The target is heme oxygenase from Bacillales, or possibly one domain of it.

Target sequence: MIVITNTIRVKKGAGESLAERFNRPGEVEKSQGFLALNLLQTRDTEEYDEFVVWTMWTSKEAHDEWTRGETFRKSHSGPRPDFILSSKITYYDVVGQRNPVSSPLEVN

Starting minibinder sequence: SNLSKEERLAELERLERELEQRVEEIEEQMDEDESQIFRRMERVMARDGGESKEAKDELADLLLEWAMLQQYYSMRLRITDDMLEEVARRKAQQ

Here is the predicted structure of the unmutated complex.
């Protein structure tokens, strides 16, 4: 079981509709091995907005050690729009997990 | 089957080349899909600089699509890289 995060920084205000639009159904929920998707916004950022697209997956082939590296996508993706300041993907092995006694939908 | 060492190594090398080609195909598809998303973002911004509610909504949808695309292709590449590492280990054991 793995967690993948994409930490995206945008110009202040450029992500204004992001939370609202996130609540609409998407296609990723249908993917084999998908477990969960969360959109996080980092608190107290002054010069940019920062969002973390957090996903959890059942992939067994992803047990290899995650290199703490930069993604190799930075320079060959072609020109991104100016409002996107940066993007970084990080992989995590889930090495431990604790859950409530009831389903997550019933806990908040 | 009673494959010789040379035959087993040749089979592993064929698999390795197939997996390497798979990586290249995934990277090409990712670049194409990502570039298409970026072009769509640029078209939305060209209409009114992204200031309307409709433009902000559309840019947010595209940003989420882009973030998910990156995670999807990164996961596929990771799985394929893991298979390449396993093949390399088996080749070293021959």
């Amino acid at each position: 079981m793995i967690v993948i995060t994409n930490t995206i920084r945008v110009k202040k205000g450029a992500g204004e509709s992001l939370a609202e639009r996130f609540n609409r159904p998407g296609e990723v929920e249908k993917s084999q091995g998908f477990l969960a998707l969360n959109l996080l916004q980092t608190r107290d950022t002054e010069e940019y907005d920062e969002f973390v697209v957090w996903t959890m997956w059942t992939s067994k082939e992803a047990h290899d050690e995650w290199t703490r590296g930069e993604t190799f996508r930075k320079s060959h993706s072609g020109p991104r729009p100016d409002f996107i300041l940066s993007s970084k993907i990080t992989y995590y092995d889930v090495v431990g997990q604790r859950n409530p006694v009831s389903s997550p939908l019933e806990v908040n | 089957s009673n494959l010789s060492k040379e035959e087993r190594l040749a089979e592993l090398e064929r698999l390795e080349r197939e997996l390497e080609q798979r990586v290249e195909e995934i990277e090409e598809q990712m670049d194409e899909d990502e570039s298409q998303i970026f072009r769509r973002m640029e078209r939305v911004m060209a209409r009114d600089g992204g200031e309307s509610k409709e433009a902000k909504d559309e840019l947010a949808d595209l940003l989420l699509e882009w973030a998910m695309l990156q995670q999807y292709y990164s996961m596929r590449l990771r799985i394929t890289d893991d298979m390449l590492e396993e093949v390399a280990r088996r080749k070293a054991q021959q």

Every structure and every change in binding described here is computed rather than measured.

The first design carries E42Q, in the binder's first helix, where the glutamate rests against P81 in a target loop. Compared with the starting binder, it shows a predicted gain in affinity. The glutamine forms a hydrogen bond with the backbone of target P79. An amide can donate such a bond and a carboxylate cannot, which may explain the gain. This design becomes the template, the best so far and the basis for further edits.

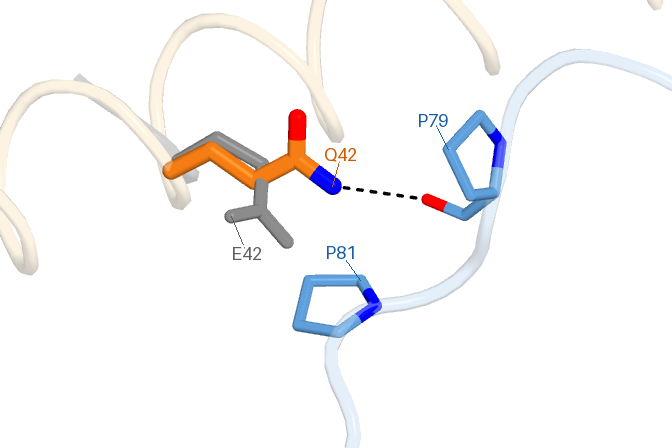
E42Q near target P79 and P81, with the old side chain in gray, the new one in orange and the target's residues in blue. Dashes in these pictures mark polar contacts in a single prediction; some don't hold up in repeat predictions, and the text doesn't count them.

Y72L replaces a tyrosine in the second helix that has no lasting contact with the target. The edit is predicted to be binding-neutral, and the template is unchanged. The leucine reaches target W66 and T67, while binder M68 loses touch with target T55, so the new packing may merely offset the old.

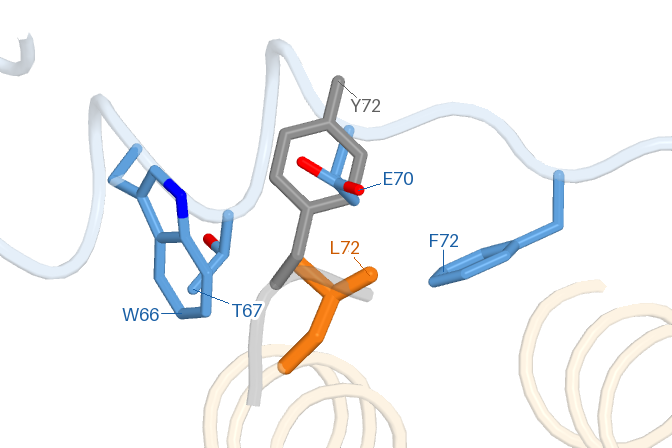
Y72L with target W66, T67, E70 and F72.

Q71M alters a second-helix glutamine that lies against target I4 and T55 and hydrogen-bonds to T55 and the backbone of V53. In the model, the binder binds no differently, and the edit is not kept. Methionine gives up both hydrogen bonds but contacts the target's strands at I4, T5, N6, V53 and T55. Nonpolar packing can apparently substitute for the polar bonds here.

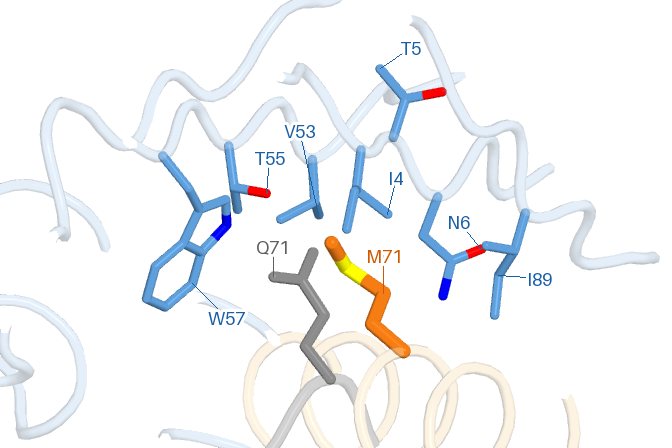
Q71M among target I4, N6, V53 and T55.

The next design is D31Q/D57M/A60Q. In the first helix, D31 only grazes target S75 to S77. In the second, D57 hydrogen-bonds to target S17 and forms a salt bridge with R21, while A60 sits against S17, L18 and R21. In silico, these edits should lower affinity sharply, and they are discarded. No reliable bound arrangement emerges. Glutamine may be too large for the alanine's place against the target helix, although the three effects cannot be separated.

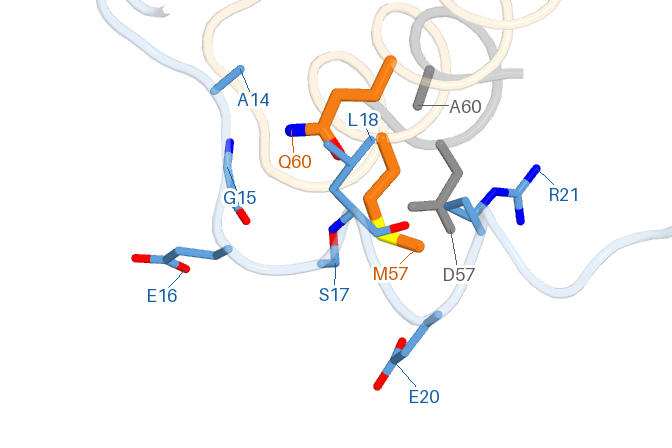
A60Q and D57M beside target S17, L18, E20 and R21.

L63Y/A67M/Q71S changes three successive turns of the second helix, where L63 touches target I84, A67 touches V53, and Q71 bonds to V53 and T55. The edits probably leave the binder holding the target far less tightly, so the template stands. Tyrosine and methionine both reach target I8, and serine touches only T55. The binder shifts, separating its M41 from target I84 and its M45 and L59 from F83. The two larger side chains may wedge it out of position, despite making more contacts themselves.

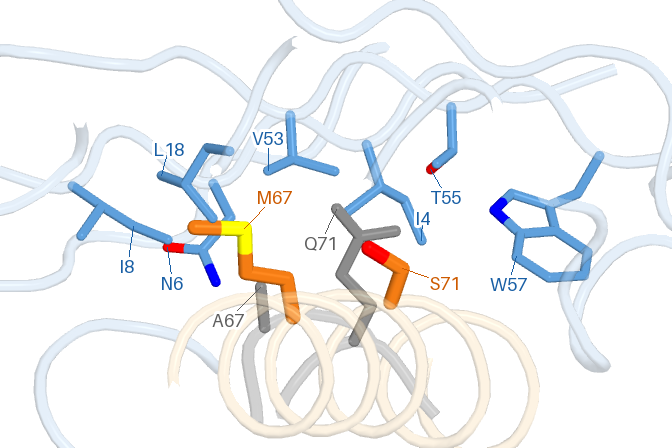
Q71S and A67M with target I4, I8, V53 and T55.

E85G removes a side chain late in the second helix that has no stable partner on the target. With it, the binder's predicted hold stays about the same, and the edit is dropped. Glycine makes no contact either, and a few contacts change elsewhere. Although glycine generally destabilizes helices, this position seems to matter little to the interface.

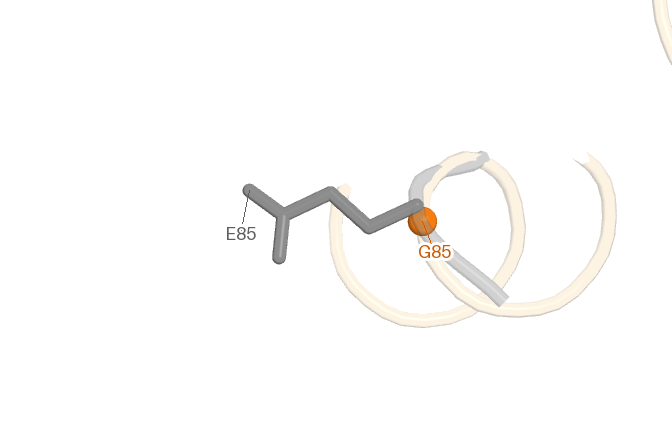
E85G, with the old binder laid onto the new pose and no target residue near enough to draw.

In F38Y/D57E/L64Q, the original F38 of the first helix lies on target P79, R80 and P81, D57 engages S17 and R21, and L64 meets F22. Relative to the template, the design shows a predicted loss of affinity and is set aside. Tyrosine adds a hydrogen bond to R80 but leaves P79. Glutamate keeps the R21 salt bridge without the S17 bond, and glutamine touches L18 in place of F22. Putting an amide where leucine met an aromatic ring is one plausible cost among several.

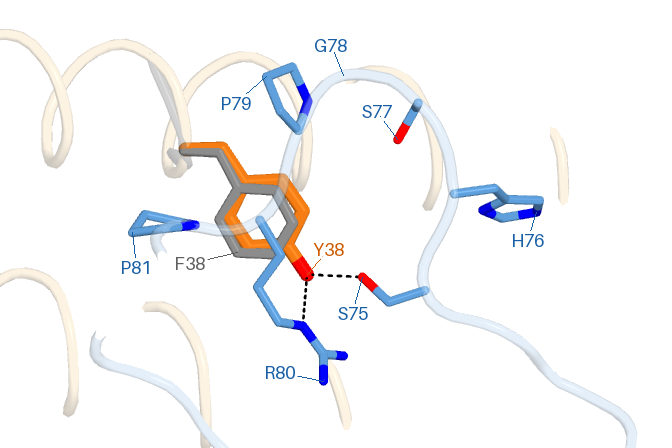
F38Y against the target loop from S75 to P81.

D57Y edits the same aspartate alone. Besides bonding to target S17 and R21, that residue sits close to the like charge of E20. The edit is computed to be neutral for binding and is not retained. Tyrosine lies across all three residues and hydrogen-bonds to E20. This packing, with relief of the repulsion, may make up for the lost salt bridge.

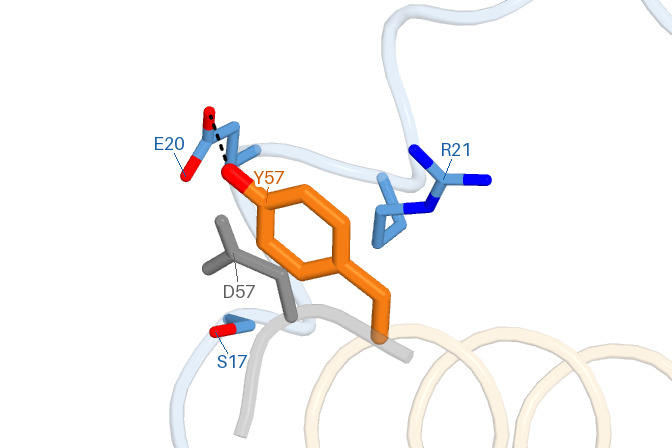
D57Y with target S17, E20 and R21.

F38K puts lysine in place of the ring that covers target P79 to P81. The prediction is that it makes the binder bind far worse, and the template keeps F38. The model no longer settles on a dependable complex. Because this is a single edit, it shows directly that the position matters. A flat ring suits proline surfaces, whereas a flexible cation probably packs poorly there and may be repelled by target R80.

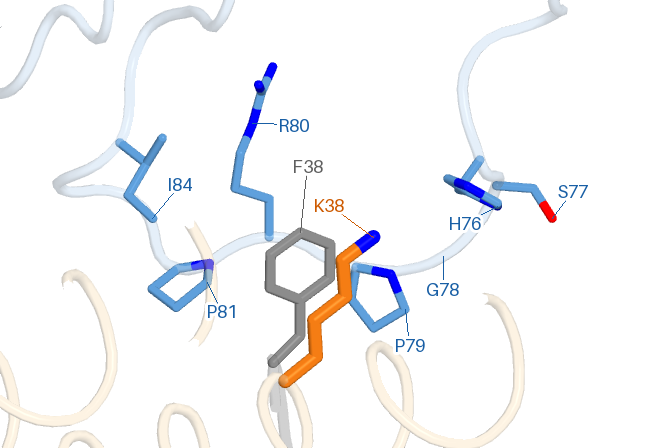
F38K beside target P79, R80, P81 and I84.

A60G/M68Q/R78Q spans the second helix, where A60 contacts target S17, L18 and R21, M68 contacts V28 and T55, and R78 contacts Y91. By calculation, the combination should lower affinity, and it is not adopted. Q78 still lies on Y91, but G60 only brushes L18 and R21, and Q68 only brushes V28 and L37. Thinner nonpolar packing at these two sites is the likely cause.

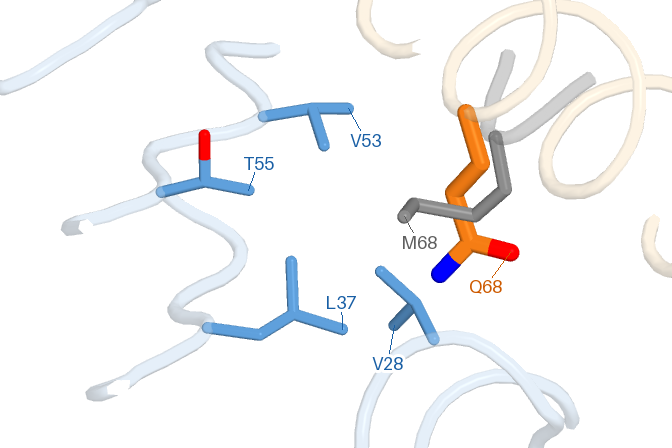
M68Q with target V28, L37, V53 and T55.

F38P/M45L/K53N replaces the ring on the target's P79 to P81 loop, a first-helix methionine on target F83, and a second-helix lysine paired with target E20. The binder probably binds much less tightly, and the edits go no further. Its position on the target cannot be reliably modelled. Proline both removes the ring and tends to disrupt a helix, making it a natural suspect, though the other edits may contribute.

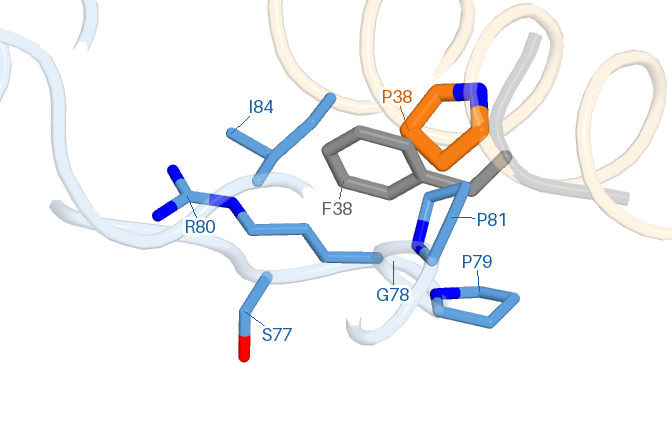
F38P near the target loop from S77 to P81 and target I84.

D57E/D61E/W66V lengthens two acids that pair with target R21 and replaces the binder tryptophan that covers target I8, I84 and S87. With these edits present, the binder's hold is expected to loosen, and the template remains. E61 forms salt bridges with both R21 and R24, but E57 retains only its unfavorable proximity to E20, and V66 makes no steady contact. The extra bridge seems insufficient to repay those losses.

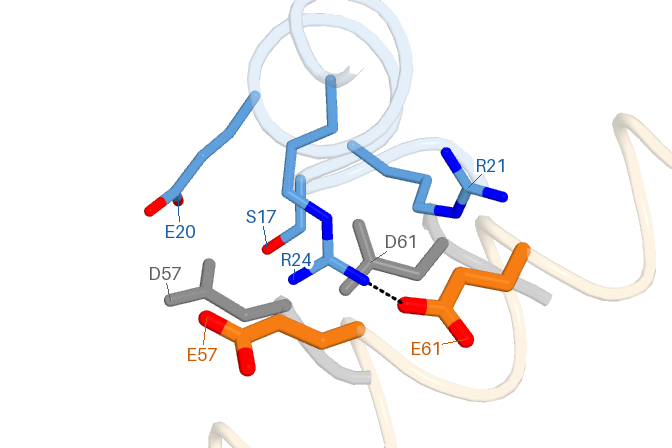
D57E and D61E facing target S17, E20, R21 and R24.

D61N/D82Y/E85Y neutralizes one partner of target R21 and replaces two second-helix acids that have no regular target contact. Against the template, the design shows no appreciable change in predicted affinity and is not carried forward. Asparagine still touches R21, without the salt bridge. Both tyrosines reach target W66, and Y82 also meets target H63. Either the added packing balances the lost bridge or neither counts for much.

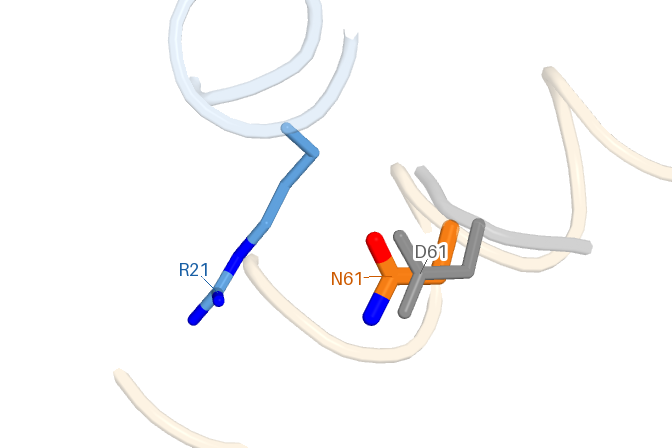
D61N beside target R21.

F38E/W66L/M75F exchanges the binder's ring on target P79 to P81, its tryptophan on I8, I84 and S87, and its second-helix methionine on I4. This is a predicted loss for binding, and the edits are left behind. E38 hydrogen-bonds to target H76, F75 lies on target W57, and L66, like valine before it, makes no lasting contact. The binder shifts, breaking the salt bridge from its D57 to R21 and the hydrogen bond from its Q70 to S87. Shorter aliphatic side chains appear unable to span the tryptophan's site, though the loss of F38 may matter as much.

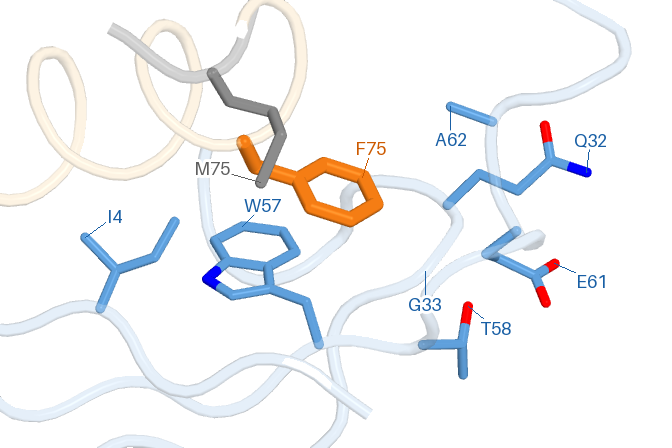
M75F with target I4, Q32, W57 and A62.

D31T/L63D/L64M alters the aspartate that skims target S75 to S77 and the leucines that contact target I84 and F22. The model indicates that the binder binds far worse, so the template is retained. No trustworthy complex results. Aspartate at position 63 would place a charge among nonpolar target residues, which is usually costly, but that edit is not tested alone.

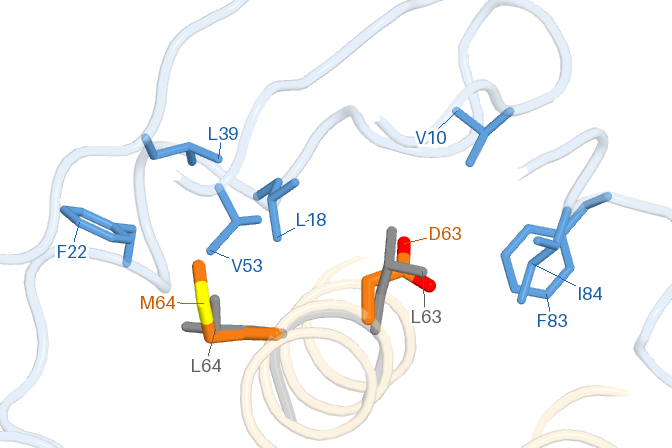
L63D and L64M, laid onto the earlier design's pose, near target L18, F22, F83 and I84.

F38E/M45N/D82F makes polar the two first-helix residues on target P79 to P81 and F83, and puts a ring at the non-contacting position 82. In silico, affinity should fall steeply, and the design is passed over. E38 keeps only P81, N45 still touches F83, and F82 reaches target E65 and W66. The binder shifts, and its Q70 again loses the bond to S87. Peripheral packing seemingly cannot compensate for a less hydrophobic grip on the loop.

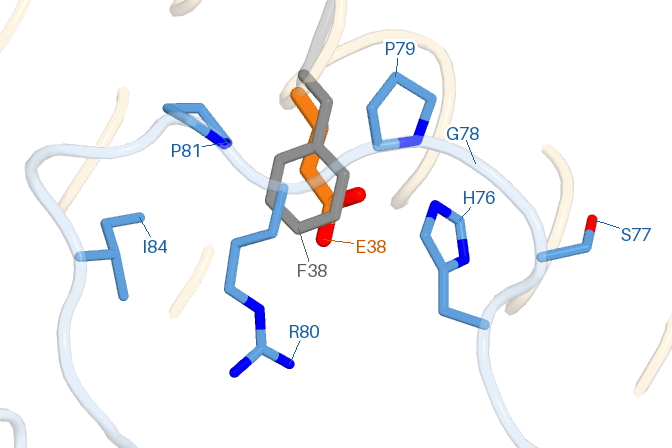
F38E beside target H76, P79, R80 and P81.

E13R/D33E/Q71I changes two first-helix residues with no steady target contact, together with the glutamine bonded to target V53 and T55. The edits probably leave the binder binding far more tightly, and this design becomes the template. R13 and E33 remain without stable contacts. Isoleucine lies against target I4 and N6, and binder M75 gains contact with target W57. A compact, branched side chain may fit these strands better than glutamine or the flexible methionine, which was neutral. Q71I is not isolated, however, and indirect effects of the other two edits remain possible.

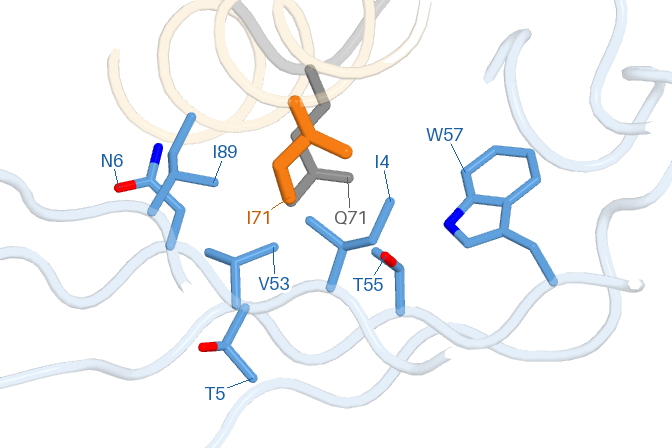
Q71I among target I4, N6, V53 and T55.

R39A shortens a first-helix arginine of the new template that only glances off target H76. The binder's hold is predicted to stay about the same, and the edit is not kept. Alanine makes no steady contact, suggesting that the arginine contributes little.

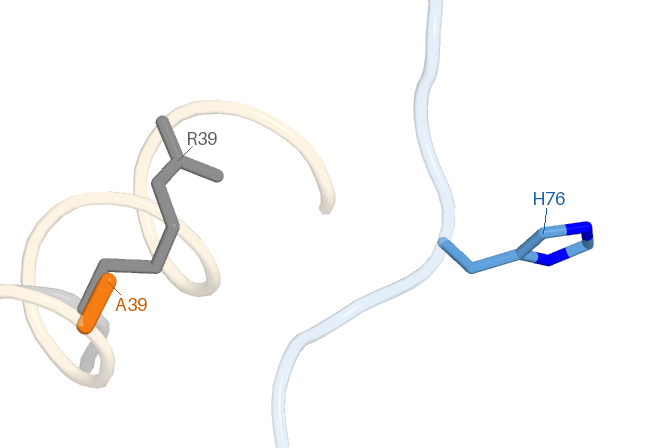
R39A near target H76.

The best design overall carries E13R/D33E/E42Q/Q71I. Its interface is modelled with confidence, and it is predicted to bind far better than the starting binder.

Final sequence: SNLSKEERLAELRRLERELEQRVEEIEEQMDEEESQIFRRMQRVMARDGGESKEAKDELADLLLEWAMLQIYYSMRLRITDDMLEEVARRKAQQ

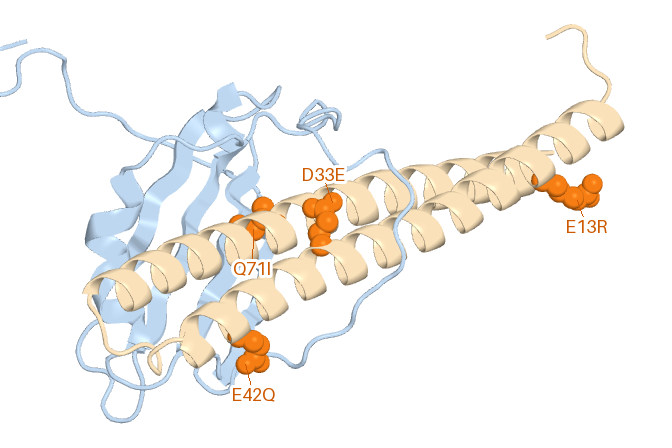
The whole final complex, with the target in pale blue, the binder in pale orange and the side chains that differ from the start as orange spheres.

The predictions favor a binder whose first helix grips the target loop from P79 to I84, with phenylalanine at 38, methionines at 41 and 45, and a hydrogen-bond donor such as glutamine at 42. Single edits support the choices at 38 and 42, and every design lacking F38 fares worse in the model.

Along the second helix, they favor small alanines at 60 and 67, leucines at 63 and 64 against target I84 and F22, tryptophan at 66 across target I8, I84 and S87, and methionine at 68 against target V28 and T55. Isoleucine at 71, beside target I4 and N6, belongs to the largest predicted gain. These preferences come from combined edits and are less certain individually. Binder Q70, S74, M75 and R78 complete the contact with the target's strands, with Q70 and S74 supplying hydrogen bonds. Binder K53, K56, D57 and D61 meet the charged face of the target helix, although 57 accepts tyrosine and 61 appears to tolerate asparagine.

The predictions argue against charged or polar replacements in the nonpolar core, proline at 38, extra bulk at 60, 63 or 67, and a smaller side chain at 66. Added packing at the margins, from positions 72, 82 and 85, brings no computed gain in the designs tried.